# Nanobody substitutions against a Diversispora SWIM-type domain-containing protein

The target is a SWIM-type domain-containing protein from Diversispora.

Target sequence: MNNFQSDNGEGSSSVLGKRKADKRGPSNTESKRKKAKNKNEPEKRAARIIKTCNKENKKRIERALTEFLHLVGFKEINPTHQEYSVLGPTGHVYTAVISSTVSCSCPDFSLGFHCKHLFFVFLKVLKINSNCYLTYQKALITPELRFIFKKSSKIVLPTEKEIEKLMAIASIKRKPIDGNCSVCMEPLNNGQKLIWCQSGCGNNIHQDCFSEWTTQKVTCVYCRTEWKNRM

Starting nanobody, numbered sequentially along the chain: QVQLQESGGGLVQAGGSLRLSCTYSGQSSIFYADGWFRQAPGKERETVATIVDFDGKTQYADAVKGRFTISRDNAKDTVYLEMNSLKPEDTAVYYCASAGHPDSRLSDYNWGQGTQVTVSS

A model of the two together, with the target as the first chain:
């Protein structure tokens, strides 16, 4: 007995075997791969390919297509690395990066999510179809990067005046921090943490007061709009 | 959403040529791969040719190798099938389709409506 008959008898062997069938062609194929350090070596993807776009990412795609998101900056670092400044609904500007790996400076990405800013760049800036698997990968390879970056020559940035208007719109959506919280009747500016209605009226409320307000449905205290955040 | 529309089908004599076009409308045509498929009366749909969008690698059914050529024009968002040396056996409804992922199954592709190609002897 070979105690480990081998690595697997079932699903993975048949899938990997089929993909490796190209390597088992004519006898010279194997010797060619032995010598292939400098030629025909496939580029290794920096993360495992993700096979499906899960439900949560489909929701983030919808938000990326419908929310207040605007490209306000663009920088090509090299042919396989581009960086994008994305203005979001809170008035913050985050840096999305597409390269051999993808990243974003936003809080959702730091929590491990493929954030709406990345989806916005893939779908609205680079104009990749929402069914394309590249939109939700953590890592891309050089041929993929070169292909999608061909669309970058069509990127048109807003003018400085247009950016100022966009920034003002984002700021105006949030009401000034003055007056009292409508739940506790204490001043909004009393040192407690604040949150504000991003989907509706822009009013401010103490975070703890909002938590007490919401029991089953998360809605704004003032306008009753459903409280929609990033995931 | 993306809509795929085939054109260029018709009646042609054996030995003749046709060029099929697949145009995209609505959303972007950038996927993983595009392909041409065909279904003859009483037979199952079969792959004719495929092209991977990012590197242009092609594959062909044995029956069409050397006679058919798939290509993609990114500027026009169009995928073509050049069909030469046509035979009566090539008579079928031809469909274009796009796959979003290397592991997509045929049922998950975005399909066009099909165009008839008839090759008379």

All structures and binding effects described here are computed predictions, and none has been measured.

1. The first variant combines Q27H in CDR1 with G100H in CDR3. Binder Gln27 hydrogen-bonds to target Ser130, and Gly100 pairs backbone to backbone with target Tyr133. Predicted binding is greatly reduced, so the starting design remains the parent sequence. No reliable pose emerges to show which histidine is responsible.

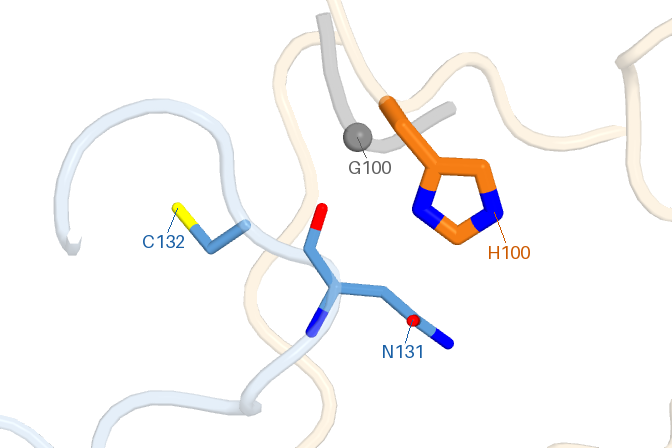
G100H, with the old residue in gray, the new side chain in orange and target Asn131 and Cys132 in blue. The close-ups each come from a single predicted structure, whose polar contacts are dashed; the text goes by what most predictions agree on, which may be fewer bonds.

2. I30V shortens a CDR1 side chain lying against target Ile128, Phe147 and Lys151, while P102V replaces a CDR3 proline resting on target Tyr133. The pair sharply reduces predicted binding. The binder's placement is uncertain, though lost nonpolar contact or a looser loop could contribute.

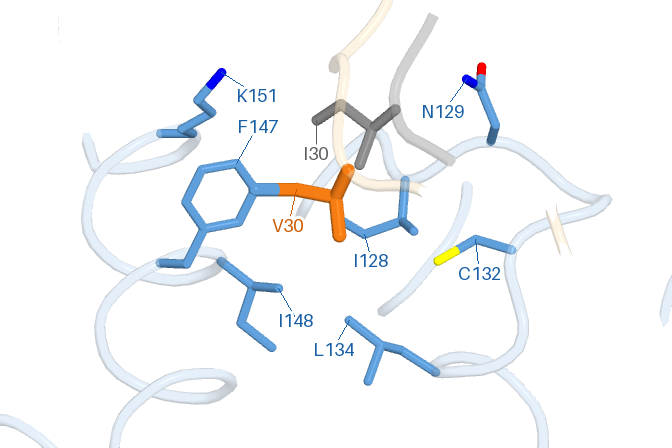
I30V among target Ile128, Asn129, Phe147 and Lys151.

3. G100T and P102N alter two CDR3 residues that meet target Tyr133, through a backbone bond and packing respectively. Predicted binding is much reduced, with no dependable model of the complex. Branched threonine may disfavor a backbone shape that glycine allows.

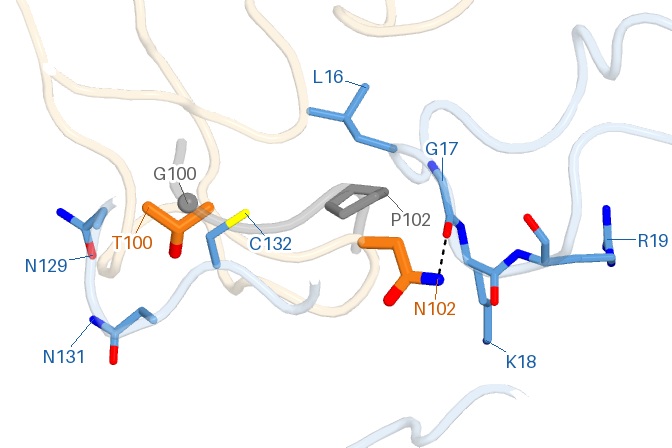
G100T and P102N with target residues including Asn129, Asn131 and Cys132.

4. This variant carries D53L and K57R in CDR2 and H101N in CDR3. Binder Asp53 touches target Phe147, Lys57 has no lasting contact, and His101 bonds to the backbone of target Ile50 and Lys51 while lying against Lys51 and Tyr133. Predicted binding is improved, and all three substitutions enter the parent sequence. Leu53 stays on Phe147, and Arg57 remains unengaged. Asn101 keeps the Lys51 bond and Tyr133 contact and adds a hydrogen bond to target Tyr136. Binder Ser28 also engages target Asn129 more fully, and framework Asn74 reaches Phe147. Removing a charge beside that aromatic ring may help, but the effect is not isolated.

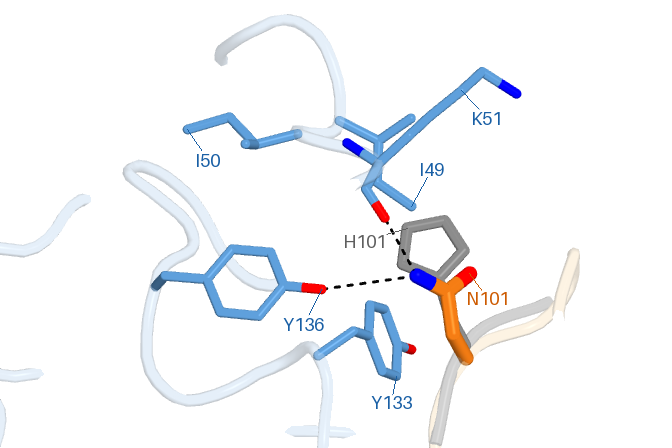
H101N near target Ile50, Lys51, Tyr133 and Tyr136.

5. S28D changes a CDR1 serine bonded to the backbone of target Lys127 and Asn129, and N101L replaces the amide bonded to target Lys51 and Tyr136. The result is a large reduction in predicted binding, without a trustworthy pose. Aspartate may sit poorly near backbone carbonyls, and leucine's side chain cannot hydrogen-bond.

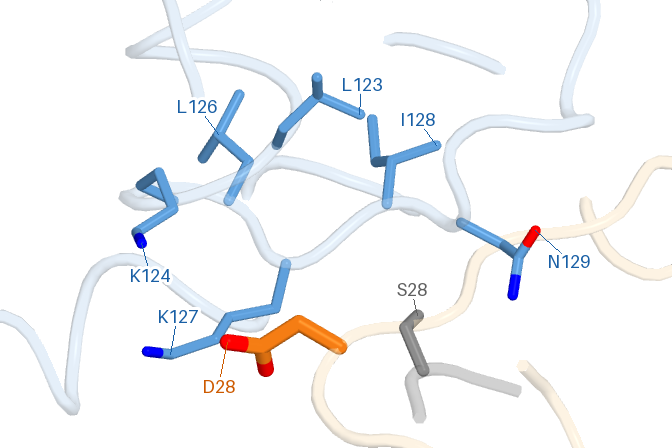
S28D, overlaid on the parent pose, near target Lys127, Ile128 and Asn129.

6. Y32S removes a CDR1 ring from target Tyr133, while L53Y introduces one at the contact with target Phe147. Predicted binding is strongly reduced. The new contacts are unresolved, but lost aromatic packing and crowding are both plausible.

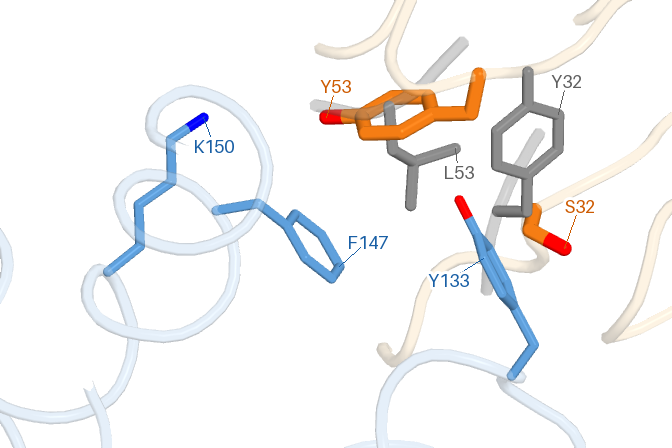
Y32S and L53Y with target Tyr133, Phe147 and Lys150.

7. F31M replaces the CDR1 ring against target Asn129, and G100W replaces the backbone partner of target Tyr133. Together they greatly reduce predicted binding. In a shifted pose, Met31 only grazes Tyr133, while Trp100 lies on target Asn129 and Asn131 without the backbone bond. Binder Ser28 loses its hydrogen bonds too, suggesting that the added bulk displaces both loops.

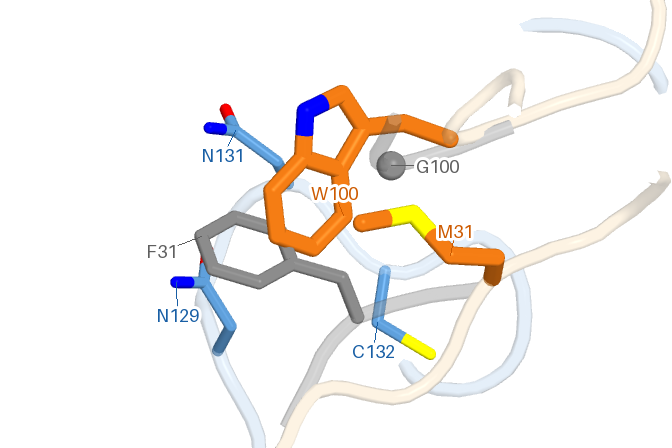
F31M and G100W beside target Asn129, Asn131 and Cys132.

8. S28R and I30L both change CDR1, where Ser28 bonds to target Lys127 and Asn129, and Ile30 combines side-chain packing with a backbone bond to Asn129. Predicted binding is markedly reduced. The binder moves, leaving Arg28 without a stable partner and Leu30 on target Cys132 and Phe147, its backbone bond gone. Binder Leu53 and Asn74 also leave Phe147. Arginine's length or leucine's different branching may spoil the fit.

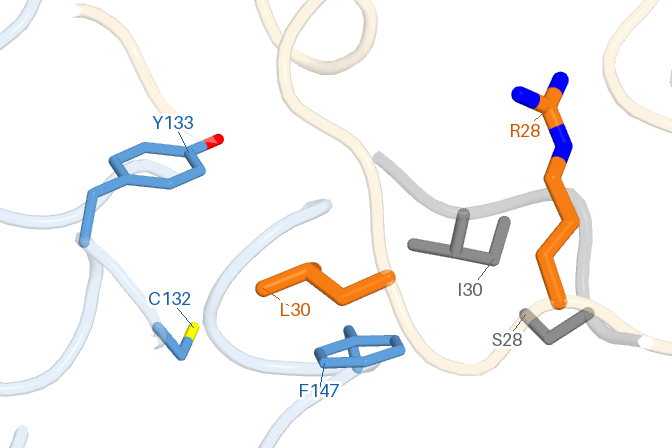
S28R and I30L, with the parent overlaid on the variant pose, near target Cys132, Tyr133 and Phe147.

9. L53I and F54Y modify CDR2. Both old residues touch target Phe147, and Phe54 also meets target Tyr133, Leu134, Pro143 and Glu144. These conservative changes reduce predicted binding severely and leave no credible pose. This patch may tolerate little change in branching or no extra hydroxyl.

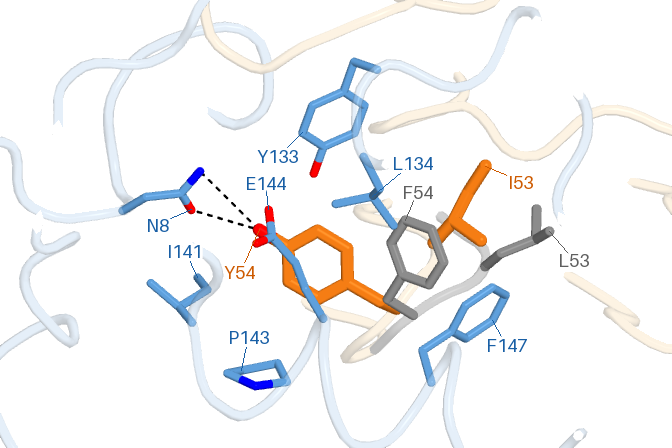
L53I and F54Y near target Tyr133, Leu134, Pro143, Glu144 and Phe147.

10. S28K replaces the serine bonded to target Lys127 and Asn129, and I30S replaces the side chain against target Ile128, Phe147 and Lys151. Predicted binding is reduced by a wide margin. Although the pose is uncertain, serine probably cannot supply isoleucine's nonpolar packing.

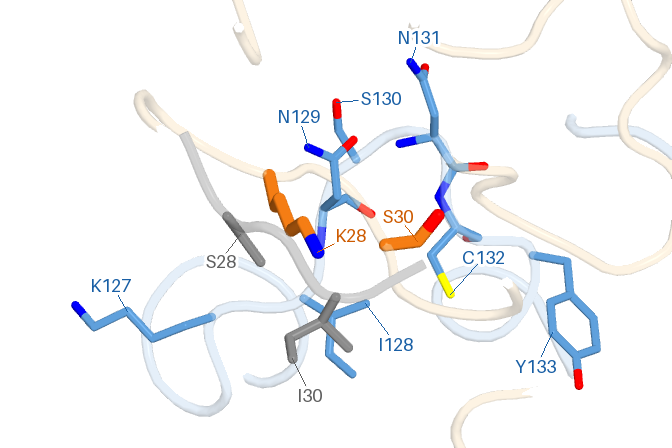
S28K and I30S, overlaid on the parent pose, along target Lys127 to Tyr133.

11. S28G removes the serine side chain beside target Lys127 and Asn129, and F31N swaps the ring on Asn129 for an amide. Predicted binding improves, making this the parent sequence. As the pose adjusts, Gly28 bonds to both target residues through its backbone, Asn31 still touches Asn129, and binder Asn110 gains a bond to it. Binder Ile30 leaves target Lys151, and Pro102 leaves target Tyr133. Glycine may help the loop settle, though either substitution could be responsible.

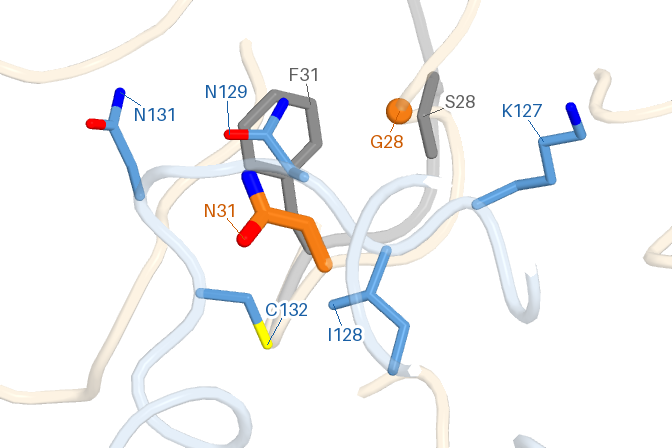
S28G and F31N with target Lys127, Ile128, Asn129 and Asn131.

12. G28T alters the glycine bonded to target Lys127 and Asn129, while D108Y changes a CDR3 residue that just brushes target Asn131. Predicted binding is essentially unchanged, and the parent sequence is kept. Thr28 scarcely reaches Lys127, and Tyr108 has no persistent contact. In the shifted pose, new bonds from binder Ser29 to Asn129 and binder Ile30 to Lys127 may offset the losses.

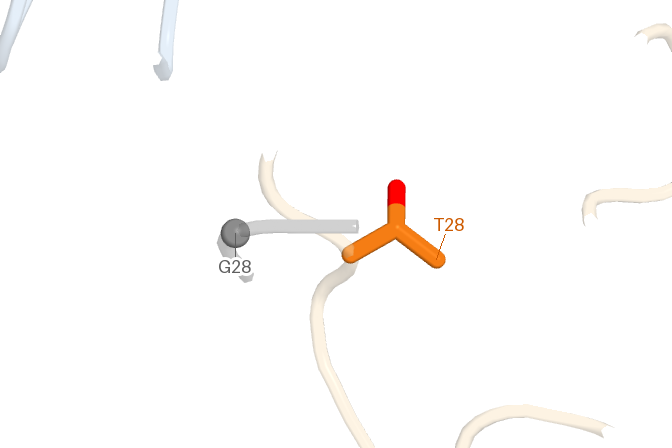
G28T, with the parent overlaid on the variant pose and no target residue near enough to draw.

13. I30V trims the side chain now against target Ile128, Phe147 and Ile148, and G100L enlarges the residue paired with target Tyr133. A steep reduction in predicted binding follows. Val30 moves onto target Cys132 while keeping Phe147, and Leu100 only skims target Asn131 and Tyr133. Both positions lose their backbone bonds, which likely matters.

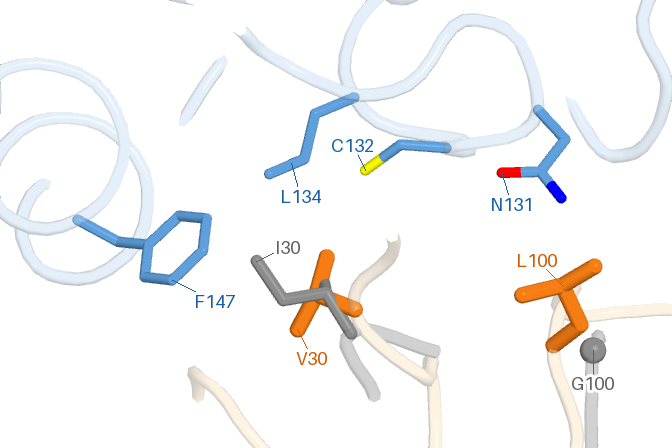
I30V and G100L, with the parent overlaid on the variant pose, near target Asn131, Cys132, Leu134 and Phe147.

14. N31Y, G100I and N101D come together. Binder Asn31 touches target Asn129, while Gly100 and Asn101 engage target Tyr133. Predicted binding is heavily reduced, and no pose is reliable. The result fits a need for glycine at binder position 100, without excluding the other substitutions as causes.

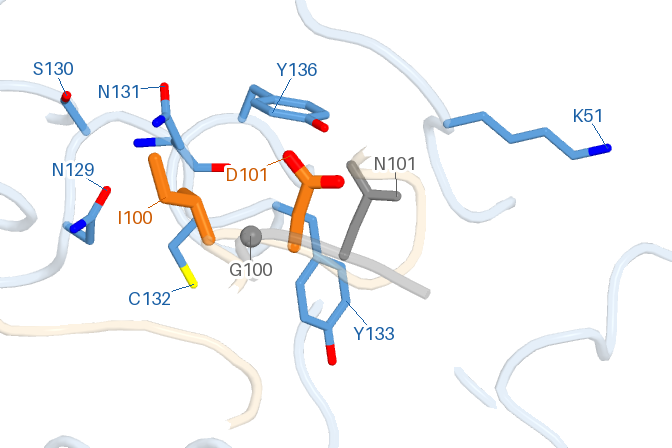
G100I and N101D, overlaid on the parent pose, near target Lys51, Asn131, Tyr133 and Tyr136.

15. N31F restores the original ring at the contact with target Asn129, and L53N replaces the leucine on target Phe147. Predicted binding is improved, and both are carried forward. Each new residue keeps the same partner, so local contacts do not explain the gain. It may come from a shift that lets binder Gln27 touch target Leu65 and bond to Ile128 and Asn129, although binder Gly28 loses its bond to target Lys127 and Asn110 its bond to Asn129.

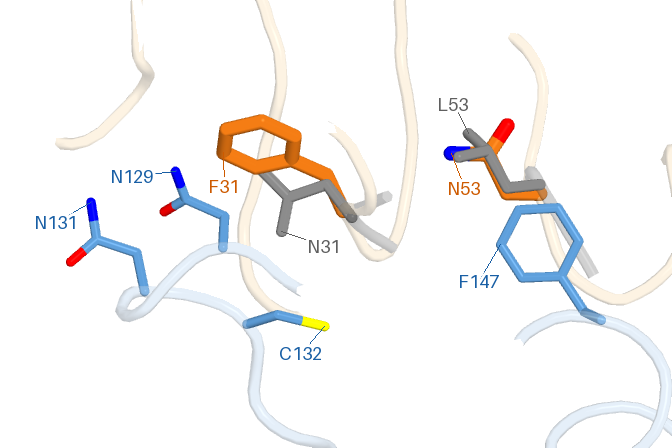
N31F and L53N with target Asn129, Asn131, Cys132 and Phe147.

16. I30F enlarges the side chain against target Lys127, Ile128, Phe147 and Lys151, and N110T replaces a CDR3 amide bonded to target Asn131. Predicted binding is reduced. Phe30 retains backbone bonds to target Lys127 and Asn129 but trades packing on Lys127 for Lys150, while Thr110 hardly contacts Asn131. The lost hydrogen bond or the shift around a larger ring may be the cost.

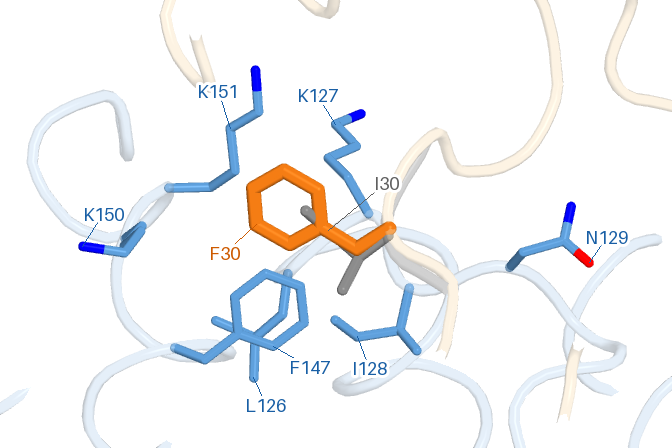
I30F among target Lys127, Ile128, Phe147, Lys150 and Lys151.

17. G35S changes a CDR1 residue with no regular target contact, and N101T changes one resting on target Tyr133. Predicted binding stays about the same, so neither is adopted. Ser35 remains off the interface, and Thr101 preserves the Tyr133 contact, which may suffice. Binder Phe54 shifts from target Pro143 to Tyr133.

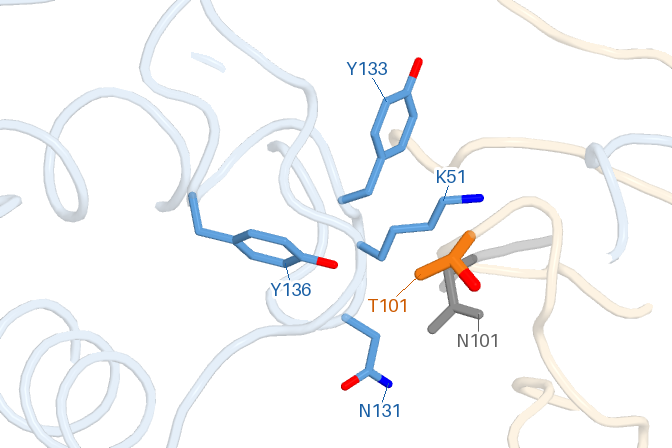
N101T near target Lys51, Asn131, Tyr133 and Tyr136.

The best design is variant 15, which differs from the start by S28G, D53N, K57R and H101N. Its predicted binding is greatly improved over the start, and its interface is modelled with confidence.

Final sequence: QVQLQESGGGLVQAGGSLRLSCTYSGQGSIFYADGWFRQAPGKERETVATIVNFDGRTQYADAVKGRFTISRDNAKDTVYLEMNSLKPEDTAVYYCASAGNPDSRLSDYNWGQGTQVTVSS

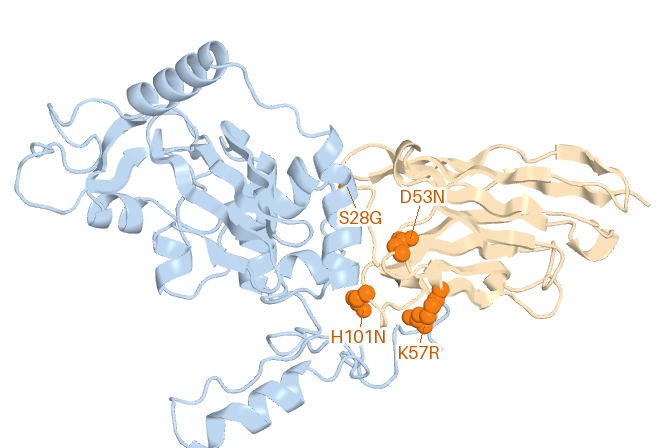
The final complex, with the target pale blue, the binder pale orange and side chains that differ from the start as orange spheres.

The predictions favor a binder that pairs its backbone with the target's: Ser29 and Ile30 with target Lys127, Ile30 with Asn129, and Gly100 with Tyr133. They favor isoleucine at binder position 30, against target Ile128 and Phe147, and glycine at 100. Every variant replacing either has reduced predicted binding, although no substitution is tested alone.

Around these anchors, the favored binder keeps aromatic Tyr32 on target Tyr133 and Phe54 on target Pro143, Glu144 and Phe147. The amides of binder Gln27 and Asn110 supply hydrogen bonds, and framework Asp77 forms a salt bridge with target Lys151. The predictions also favor a small neutral residue at binder position 28, asparagine or leucine at 53, and asparagine or threonine at 101, while position 31 accepts phenylalanine or asparagine. With the same caution about combined substitutions, they argue against charge at 28, bulk at 100, replacing Pro102 and even modest reshaping of Ile30 or Phe54.